User: The target is a YopX family protein from Lactiplantibacillus plantarum.

Target sequence: MIKFRAWYMPFGKYGAMQEMVYSRASHILALAETEPEKYIPEQFTGLKDVNGRDIYVGDILEVTIDGAVQADKYLVKNVWDPHVWTEESDGYYAVSKMKVQGNVHENPELLEADK

Starting antibody Fv, each chain numbered sequentially: VH: EVKLEESGGGLVQPGGSMKLSCATSGFTFNLDVVDWVRQSPEKGLEWVAEIDSDGSSDATYYAESVKGRFTISRDDSKRRVYLQMNTLRAEDTGIYYCTGEYDGDYDFEYWGQGTLVTVSA VL: DVVMTQTPLSLPVSLGNQASISCRSSQSRLSKYDSIFIHWYLQKPGQSPKLLIYKASNRASGVPDRFSGSGSGTDFTLKISRVEAEDLGVYFCSQDLFEPYTFGSGTKLEIK

The two are predicted to dock like this:
Amino acid sequence: MIKFRAWYMPFGKYGAMQEMVYSRASHILALAETEPEKYIPEQFTGLKDVNGRDIYVGDILEVTIDGAVQADKYLVKNVWDPHVWTEESDGYYAVSKMKVQGNVHENPELLEADK
Amino acid sequence: EVKLEESGGGLVQPGGSMKLSCATSGFTFNLDVVDWVRQSPEKGLEWVAEIDSDGSSDATYYAESVKGRFTISRDDSKRRVYLQMNTLRAEDTGIYYCTGEYDGDYDFEYWGQGTLVTVSA
Amino acid sequence: DVVMTQTPLSLPVSLGNQASISCRSSQSRLSKYDSIFIHWYLQKPGQSPKLLIYKASNRASGVPDRFSGSGSGTDFTLKISRVEAEDLGVYFCSQDLFEPYTFGSGTKLEIK
């Protein structure tokens, strides 16, 4: 499943009015190709979190396996990230749960806890 | 030659369920993108859902007002797209169109004739 | 949500005269490329909408050249140079740039 969102920066990475935008993959990719300084495309991983939220590259997760937290502010960097599991990959080892807590653009403070 | 034909509308009580079907024909390949758009006197034309397919997997998108209640799906072997509507509300009343596009550059190129859905006690 | 505001909502016109319909997008922050996501439709009485103009200015197949579209940024215009009886109906603009994809409220073209 090929699906994207984009972080939209109408006045550049230091400018105001930045927001997450959603559209069909061909539209997001066309916008990012035409204006790469204004759009950061982020691919859908194919997975949903425990609340049914779509998980994208750039999301920050809490990851729990068998009730134990394995990662507490984990940034999804790519769609094959080992901390992002499908039901197929988890069916043998029981339960991997992911909860979206925010994303790197709207919630950068979540990644500052270790510094 | 491209034709879209909706079916499955009718009268349903609030809280009920209904499944719409869209038959597609008149082309060599299945449509890549199909949307459902509804029309009512109160809200005019309102986008409902989209399915975007590459033949092996489907990306689905929903308007916030129907998210969690409606499911768009497709069966390429039957050349059909479906809209499963659950937990129907009075505000879901309207004419439902399936719409498609052949080359992926813009939405709503081809429209069916519509099927009426009435949600009333 | 991107709001598409059409004016006028009702447009009475004499046959043979020019008609002009305006569509304004609430997304004022968009670049010059937003016109590729703006489209126009005609819904004749008792029919479903049909594509008329795509990407702001391109006529769909079979659309007479008396129809023209223009605009950029947030302001878009549909013009009919000489209105004929077959042109009567409701005209809608749309955007498919950002979800949810949205339509204008419509402009009803009527004979004066």

All structures and outcomes here come from computational prediction, not from measurements of binding.

The first step is heavy Ser57→Gly/light Phe98→Asn. Ser57, in CDR-H2, packs on target Met1 and hydrogen-bonds to its backbone, while Phe98, in CDR-L3, rests on target Val21. What happens?

Expert: The pair is predicted to destabilize the complex, and no reliable pose emerges. Glycine gives up a hydroxyl and asparagine a hydrophobic ring, so either could be responsible. The starting design stays.

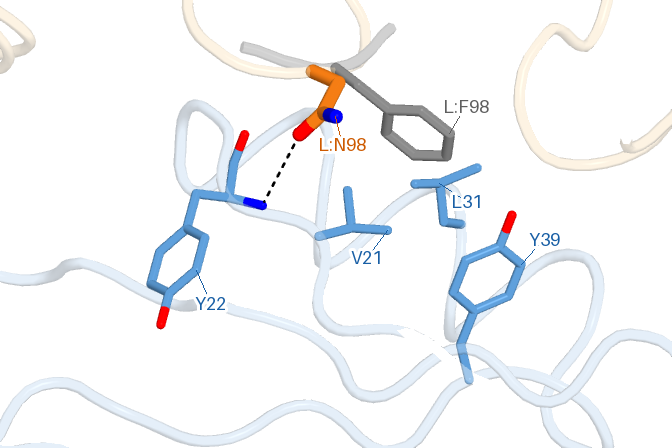
Light Phe98→Asn near target Val21, Tyr22 and Leu31, with the old side chain gray, the new one orange and target residues blue. Throughout, dashed lines are the polar contacts of just the one model drawn; a bond that most other predictions lack is treated as absent in the text.

User: What about light Ser31→Tyr? This CDR-L1 serine hydrogen-bonds to target Glu35.

Expert: It ranks about level with the start and is not kept. The pose is too uncertain to show whether tyrosine replaces that bond.

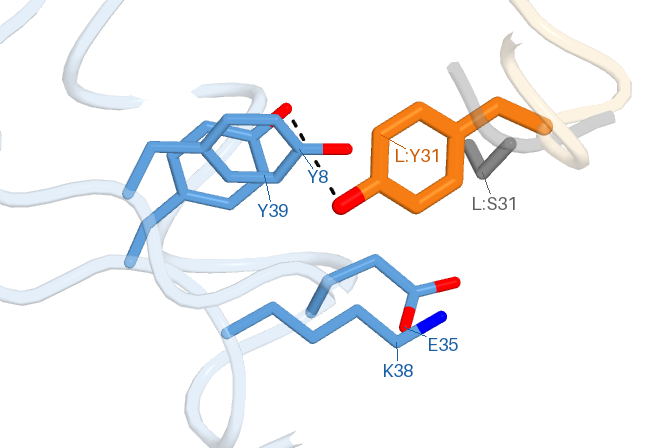
Light Ser31→Tyr near target Tyr8, Glu35, Lys38 and Tyr39.

User: In light Phe37→Asp/Tyr101→Asn, Phe37 starts out against target His27 and Leu31. Tyr101 hydrogen-bonds to target Ser23 and the Arg24 backbone.

Expert: This ranks lower than the start, with no dependable pose. Two small polar side chains probably cover the surface less well than two rings, though their effects cannot be separated.

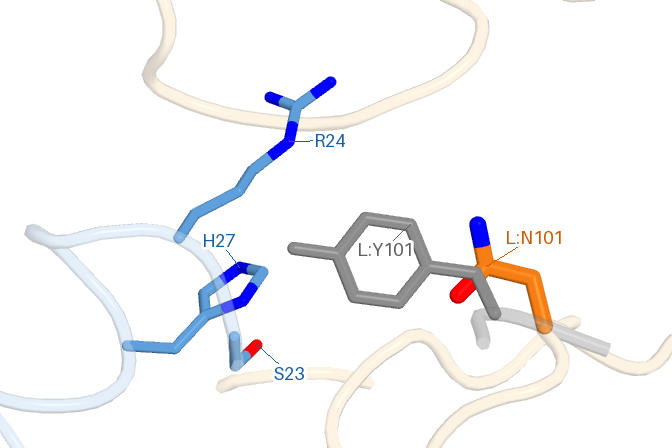
Light Tyr101→Asn beside target Ser23, Arg24 and His27.

User: How does heavy Asp54→Trp/Ala59→Tyr fare? Both lie in CDR-H2, where Asp54 grazes target Ile2 and Ala59 packs on target Lys3.

Expert: Together they are predicted to destabilize the complex. The binder's placement is uncertain, but one possibility is that there is too little room for this bulk at the target's N-terminus.

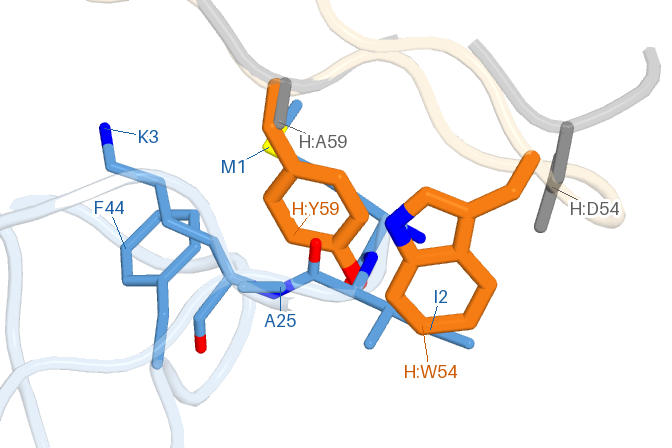
Heavy Asp54→Trp/Ala59→Tyr laid onto the earlier design's pose, near target Met1, Ile2 and Lys3.

User: And heavy Gly104→Phe? That CDR-H3 glycine only brushes target Arg24.

Expert: It ranks below the start and yields no trustworthy pose. The loop may need glycine's flexibility, or may lack space for a ring.

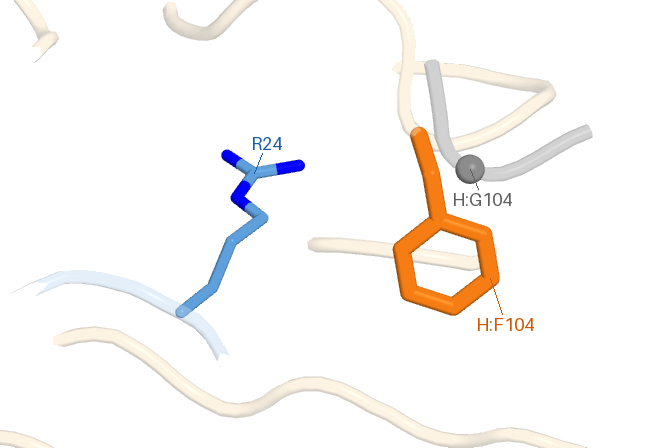
Heavy Gly104→Phe near target Arg24.

User: Light Glu99, in CDR-L3, shares a backbone-to-backbone hydrogen bond with target Tyr22 and packs on Tyr22 and Ser23. What does light Glu99→Asp do?

Expert: The shorter acid is predicted to destabilize the complex. Its contacts cannot be read reliably, but it keeps the charge while losing a methylene, which may leave less surface for packing.

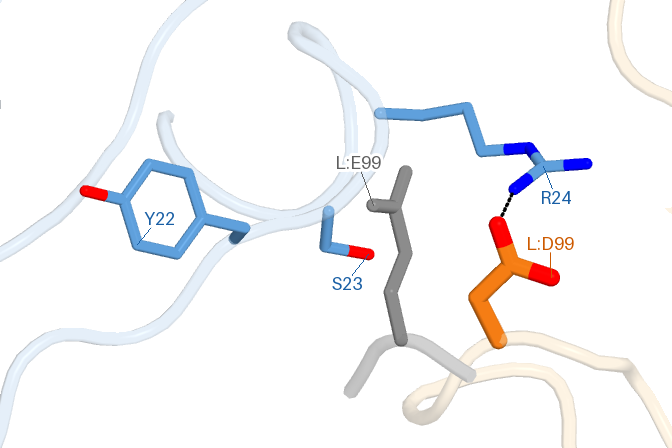
Light Glu99→Asp beside target Tyr22, Ser23 and Arg24.

User: Take heavy Tyr106→Arg/light Glu99→Lys. Tyr106, in CDR-H3, makes glancing contact with target Arg24, and Glu99 lies against target Tyr22 and Ser23.

Expert: The variant ranks lower, without a settled pose. Both substitutions bring positive charge near Arg24, so repulsion is plausible, though neither is tested alone. The start remains the best design so far.

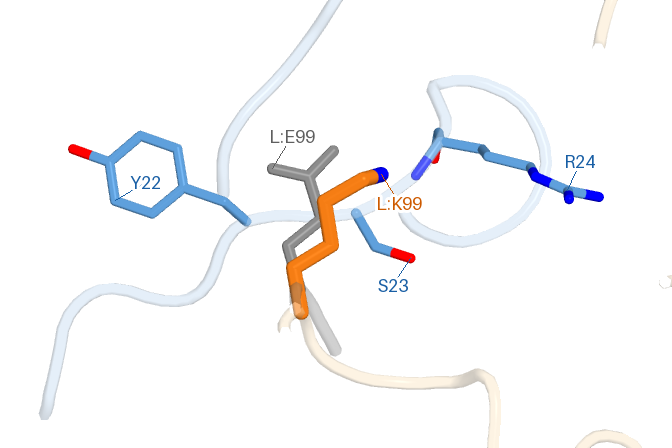
Light Glu99→Lys beside target Tyr22, Ser23 and Arg24.

User: What about light Glu99→Phe, replacing the same glutamate against target Tyr22 and Ser23?

Expert: This is predicted to stabilize the complex greatly, and it becomes the best design so far. Phe99 keeps the backbone bond and the earlier packing, and also reaches target Arg24. An uncharged ring probably covers this stretch better than an acid does.

Nearby, light Phe98 gains contact with target Leu31. The improvement comes even though light Asp96 loses its contacts with target His27 and light Tyr101 its bond to target Ser23.

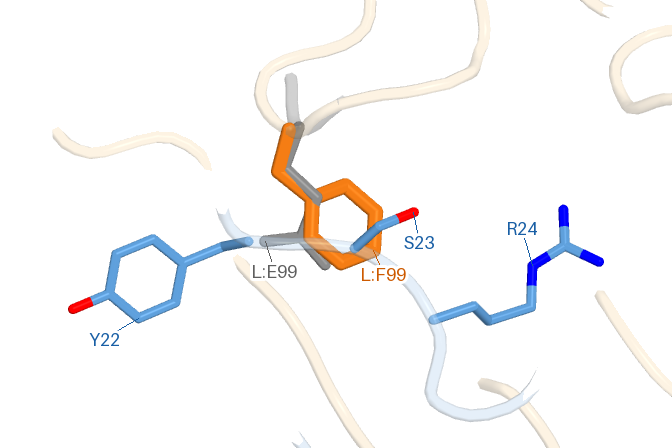
Light Glu99→Phe beside target Tyr22, Ser23 and Arg24.

User: Next is light Ile36→Leu/Phe99→Tyr. Ile36, in CDR-L1, has no consistent target contact, while Phe99 packs along target Tyr22, Ser23 and Arg24.

Expert: It ranks far below the best design so far. Tyr99 makes the same contacts as phenylalanine and Leu36 stays off the target, so the contacts do not explain the drop. The added hydroxyl may be poorly accommodated, or leucine may reshape CDR-L1.

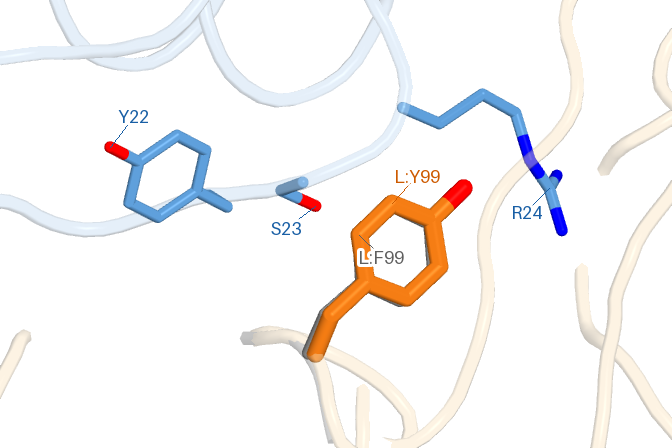
Light Phe99→Tyr beside target Tyr22, Ser23 and Arg24.

User: And light Arg29→Glu? In the best design so far, this CDR-L1 arginine only skims target Tyr8 and Met17.

Expert: The ranking hardly moves, and the substitution is not kept. Glu29 just grazes Tyr8, while heavy Glu50 gains packing on target Arg24 and light Leu97 loses it on target Leu31. Since reversing the charge matters so little, the arginine's charge probably contributes little here.

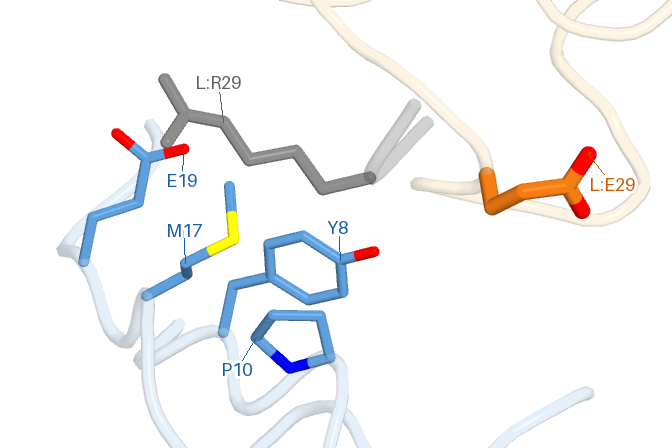
Light Arg29→Glu near target Tyr8, Met17 and Glu19.

User: Consider light Arg29→Tyr/Phe98→Leu. Arg29 has those same faint contacts, and Phe98 packs on target Val21 and Leu31.

Expert: The pair ranks higher, and both substitutions are carried forward. Tyr29 packs on target Tyr8, hydrogen-bonds to Glu19 and makes a backbone hydrogen bond to Tyr39. Leu98 retains only Val21. Meanwhile, light Ser28 gains a backbone bond to target Tyr8, and light Leu30 settles on target Leu31 and Thr34.

Tyrosine's ring and hydroxyl seem well matched to a patch with both aromatic and acidic residues, but the credit cannot be divided between the two substitutions.

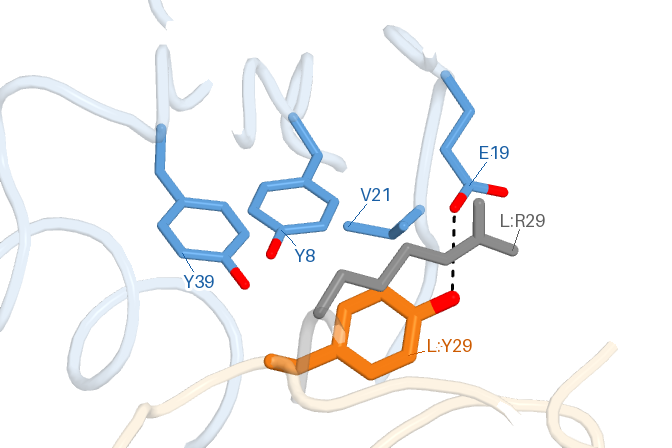
Light Arg29→Tyr near target Tyr8, Glu19, Val21 and Tyr39, with the old binder laid onto the new pose.

User: What does light Phe37→Trp do? At this point Phe37 packs on target His27.

Expert: Predicted stability is essentially unchanged, so phenylalanine stays. Trp37 also packs on His27. Light Tyr101 gains contact with that histidine as light Leu97 loses it, and heavy Ser57 loses its bond to target Met1. Either ring appears to serve.

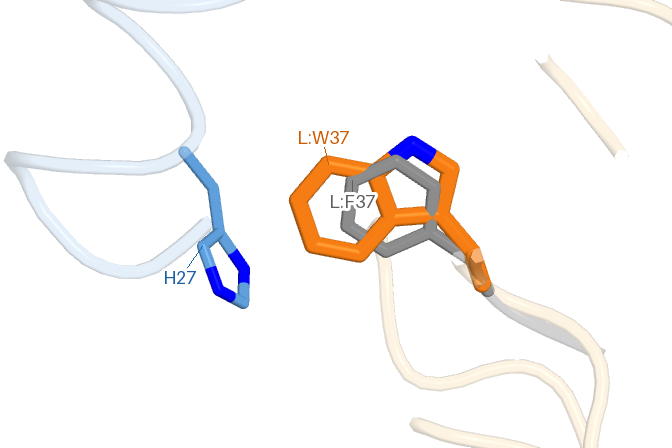
Light Phe37→Trp beside target His27.

User: How about heavy Glu50→Leu/light Ser31→Pro? Glu50, in CDR-H2, now forms a salt bridge with target Arg24, and Ser31 hydrogen-bonds to target Glu35.

Expert: The combination is predicted to stabilize the complex and becomes the best design so far. Leu50 packs on Arg24, while Pro31 makes only slight contact with Glu35. Heavy Val33 and Tyr61 stop packing on Arg24, and light Tyr101 loses a hydrogen bond to it.

These losses leave the gain poorly explained by contacts. Leucine may suit the arginine's hydrocarbon stem and spare the cost of burying an acid, or proline may stiffen CDR-L1.

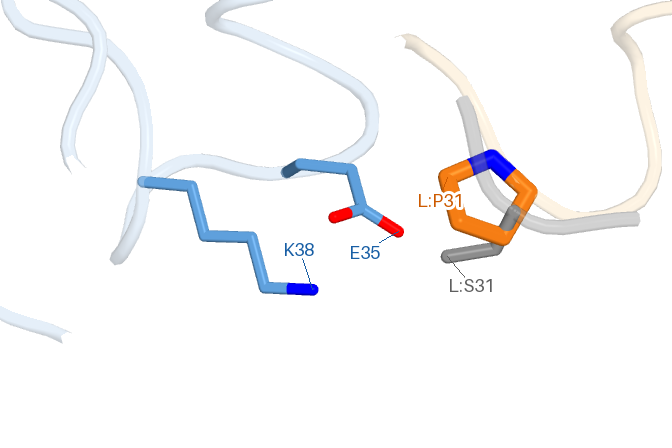
Light Ser31→Pro near target Glu35 and Lys38.

User: Then there is light Tyr29→Phe/Phe99→Arg. Tyr29 engages target Tyr8, Glu19 and Tyr39, while Phe99 lies along target Tyr22, Ser23 and Arg24.

Expert: This ranks much lower, gives no credible pose and is not kept. Phe29 lacks the hydroxyl that could bond to Glu19, and Arg99 trades a ring for a positive charge next to target Arg24. Either or both could account for the fall.

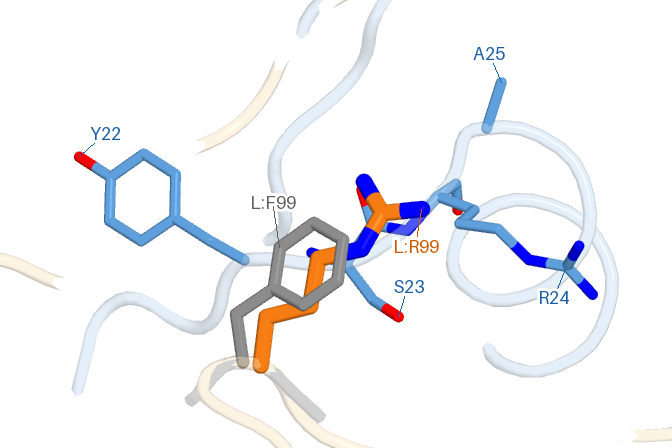
Light Phe99→Arg laid onto the earlier design's pose, beside target Tyr22, Ser23 and Arg24.

User: Which design is best overall, and what does this target want from a binder?

Expert: The best carries heavy Glu50→Leu and light Arg29→Tyr/Ser31→Pro/Phe98→Leu/Glu99→Phe. It ranks far higher than the start, and its interface is predicted with confidence.

Final sequence: VH: EVKLEESGGGLVQPGGSMKLSCATSGFTFNLDVVDWVRQSPEKGLEWVALIDSDGSSDATYYAESVKGRFTISRDDSKRRVYLQMNTLRAEDTGIYYCTGEYDGDYDFEYWGQGTLVTVSA VL: DVVMTQTPLSLPVSLGNQASISCRSSQSYLPKYDSIFIHWYLQKPGQSPKLLIYKASNRASGVPDRFSGSGSGTDFTLKISRVEAEDLGVYFCSQDLLFPYTFGSGTKLEIK

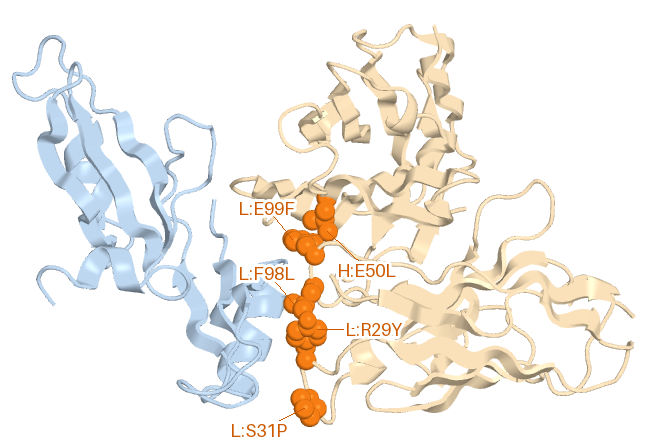
The whole final complex, with the target pale blue, the binder pale orange and side chains that differ from the start as orange spheres.

The predictions favor an interface carried mostly by the light chain. The clearest preference is phenylalanine at light 99, covering target Tyr22 to Arg24 while its backbone bonds to Tyr22. Beside it, light Leu98 covers target Val21, and the backbones of light Asp96 and Leu97 bond to target His27, with Leu97 also bonding to Ser23.

In CDR-L1, the favored design has tyrosine at 29 for target Tyr8 and Glu19, leucine at 30 for Leu31 and Thr34, Tyr33 on Thr34, and an aromatic ring at 37 for His27. On the heavy chain, Leu50 meets target Arg24 without a salt bridge, and Ala59, Thr60 and Tyr61 hold target Lys3. Light Tyr29, Pro31 and Leu98 and heavy Leu50 are supported only as members of pairs.

The predictions argue against aspartate at light 99 and phenylalanine at heavy 104. With less certainty, because the substitutions come in pairs, they also disfavor tyrosine at light 99, added positive charge near target Arg24, bulky rings at heavy 54 and 59, and small polar residues at light 37, 98 and 101.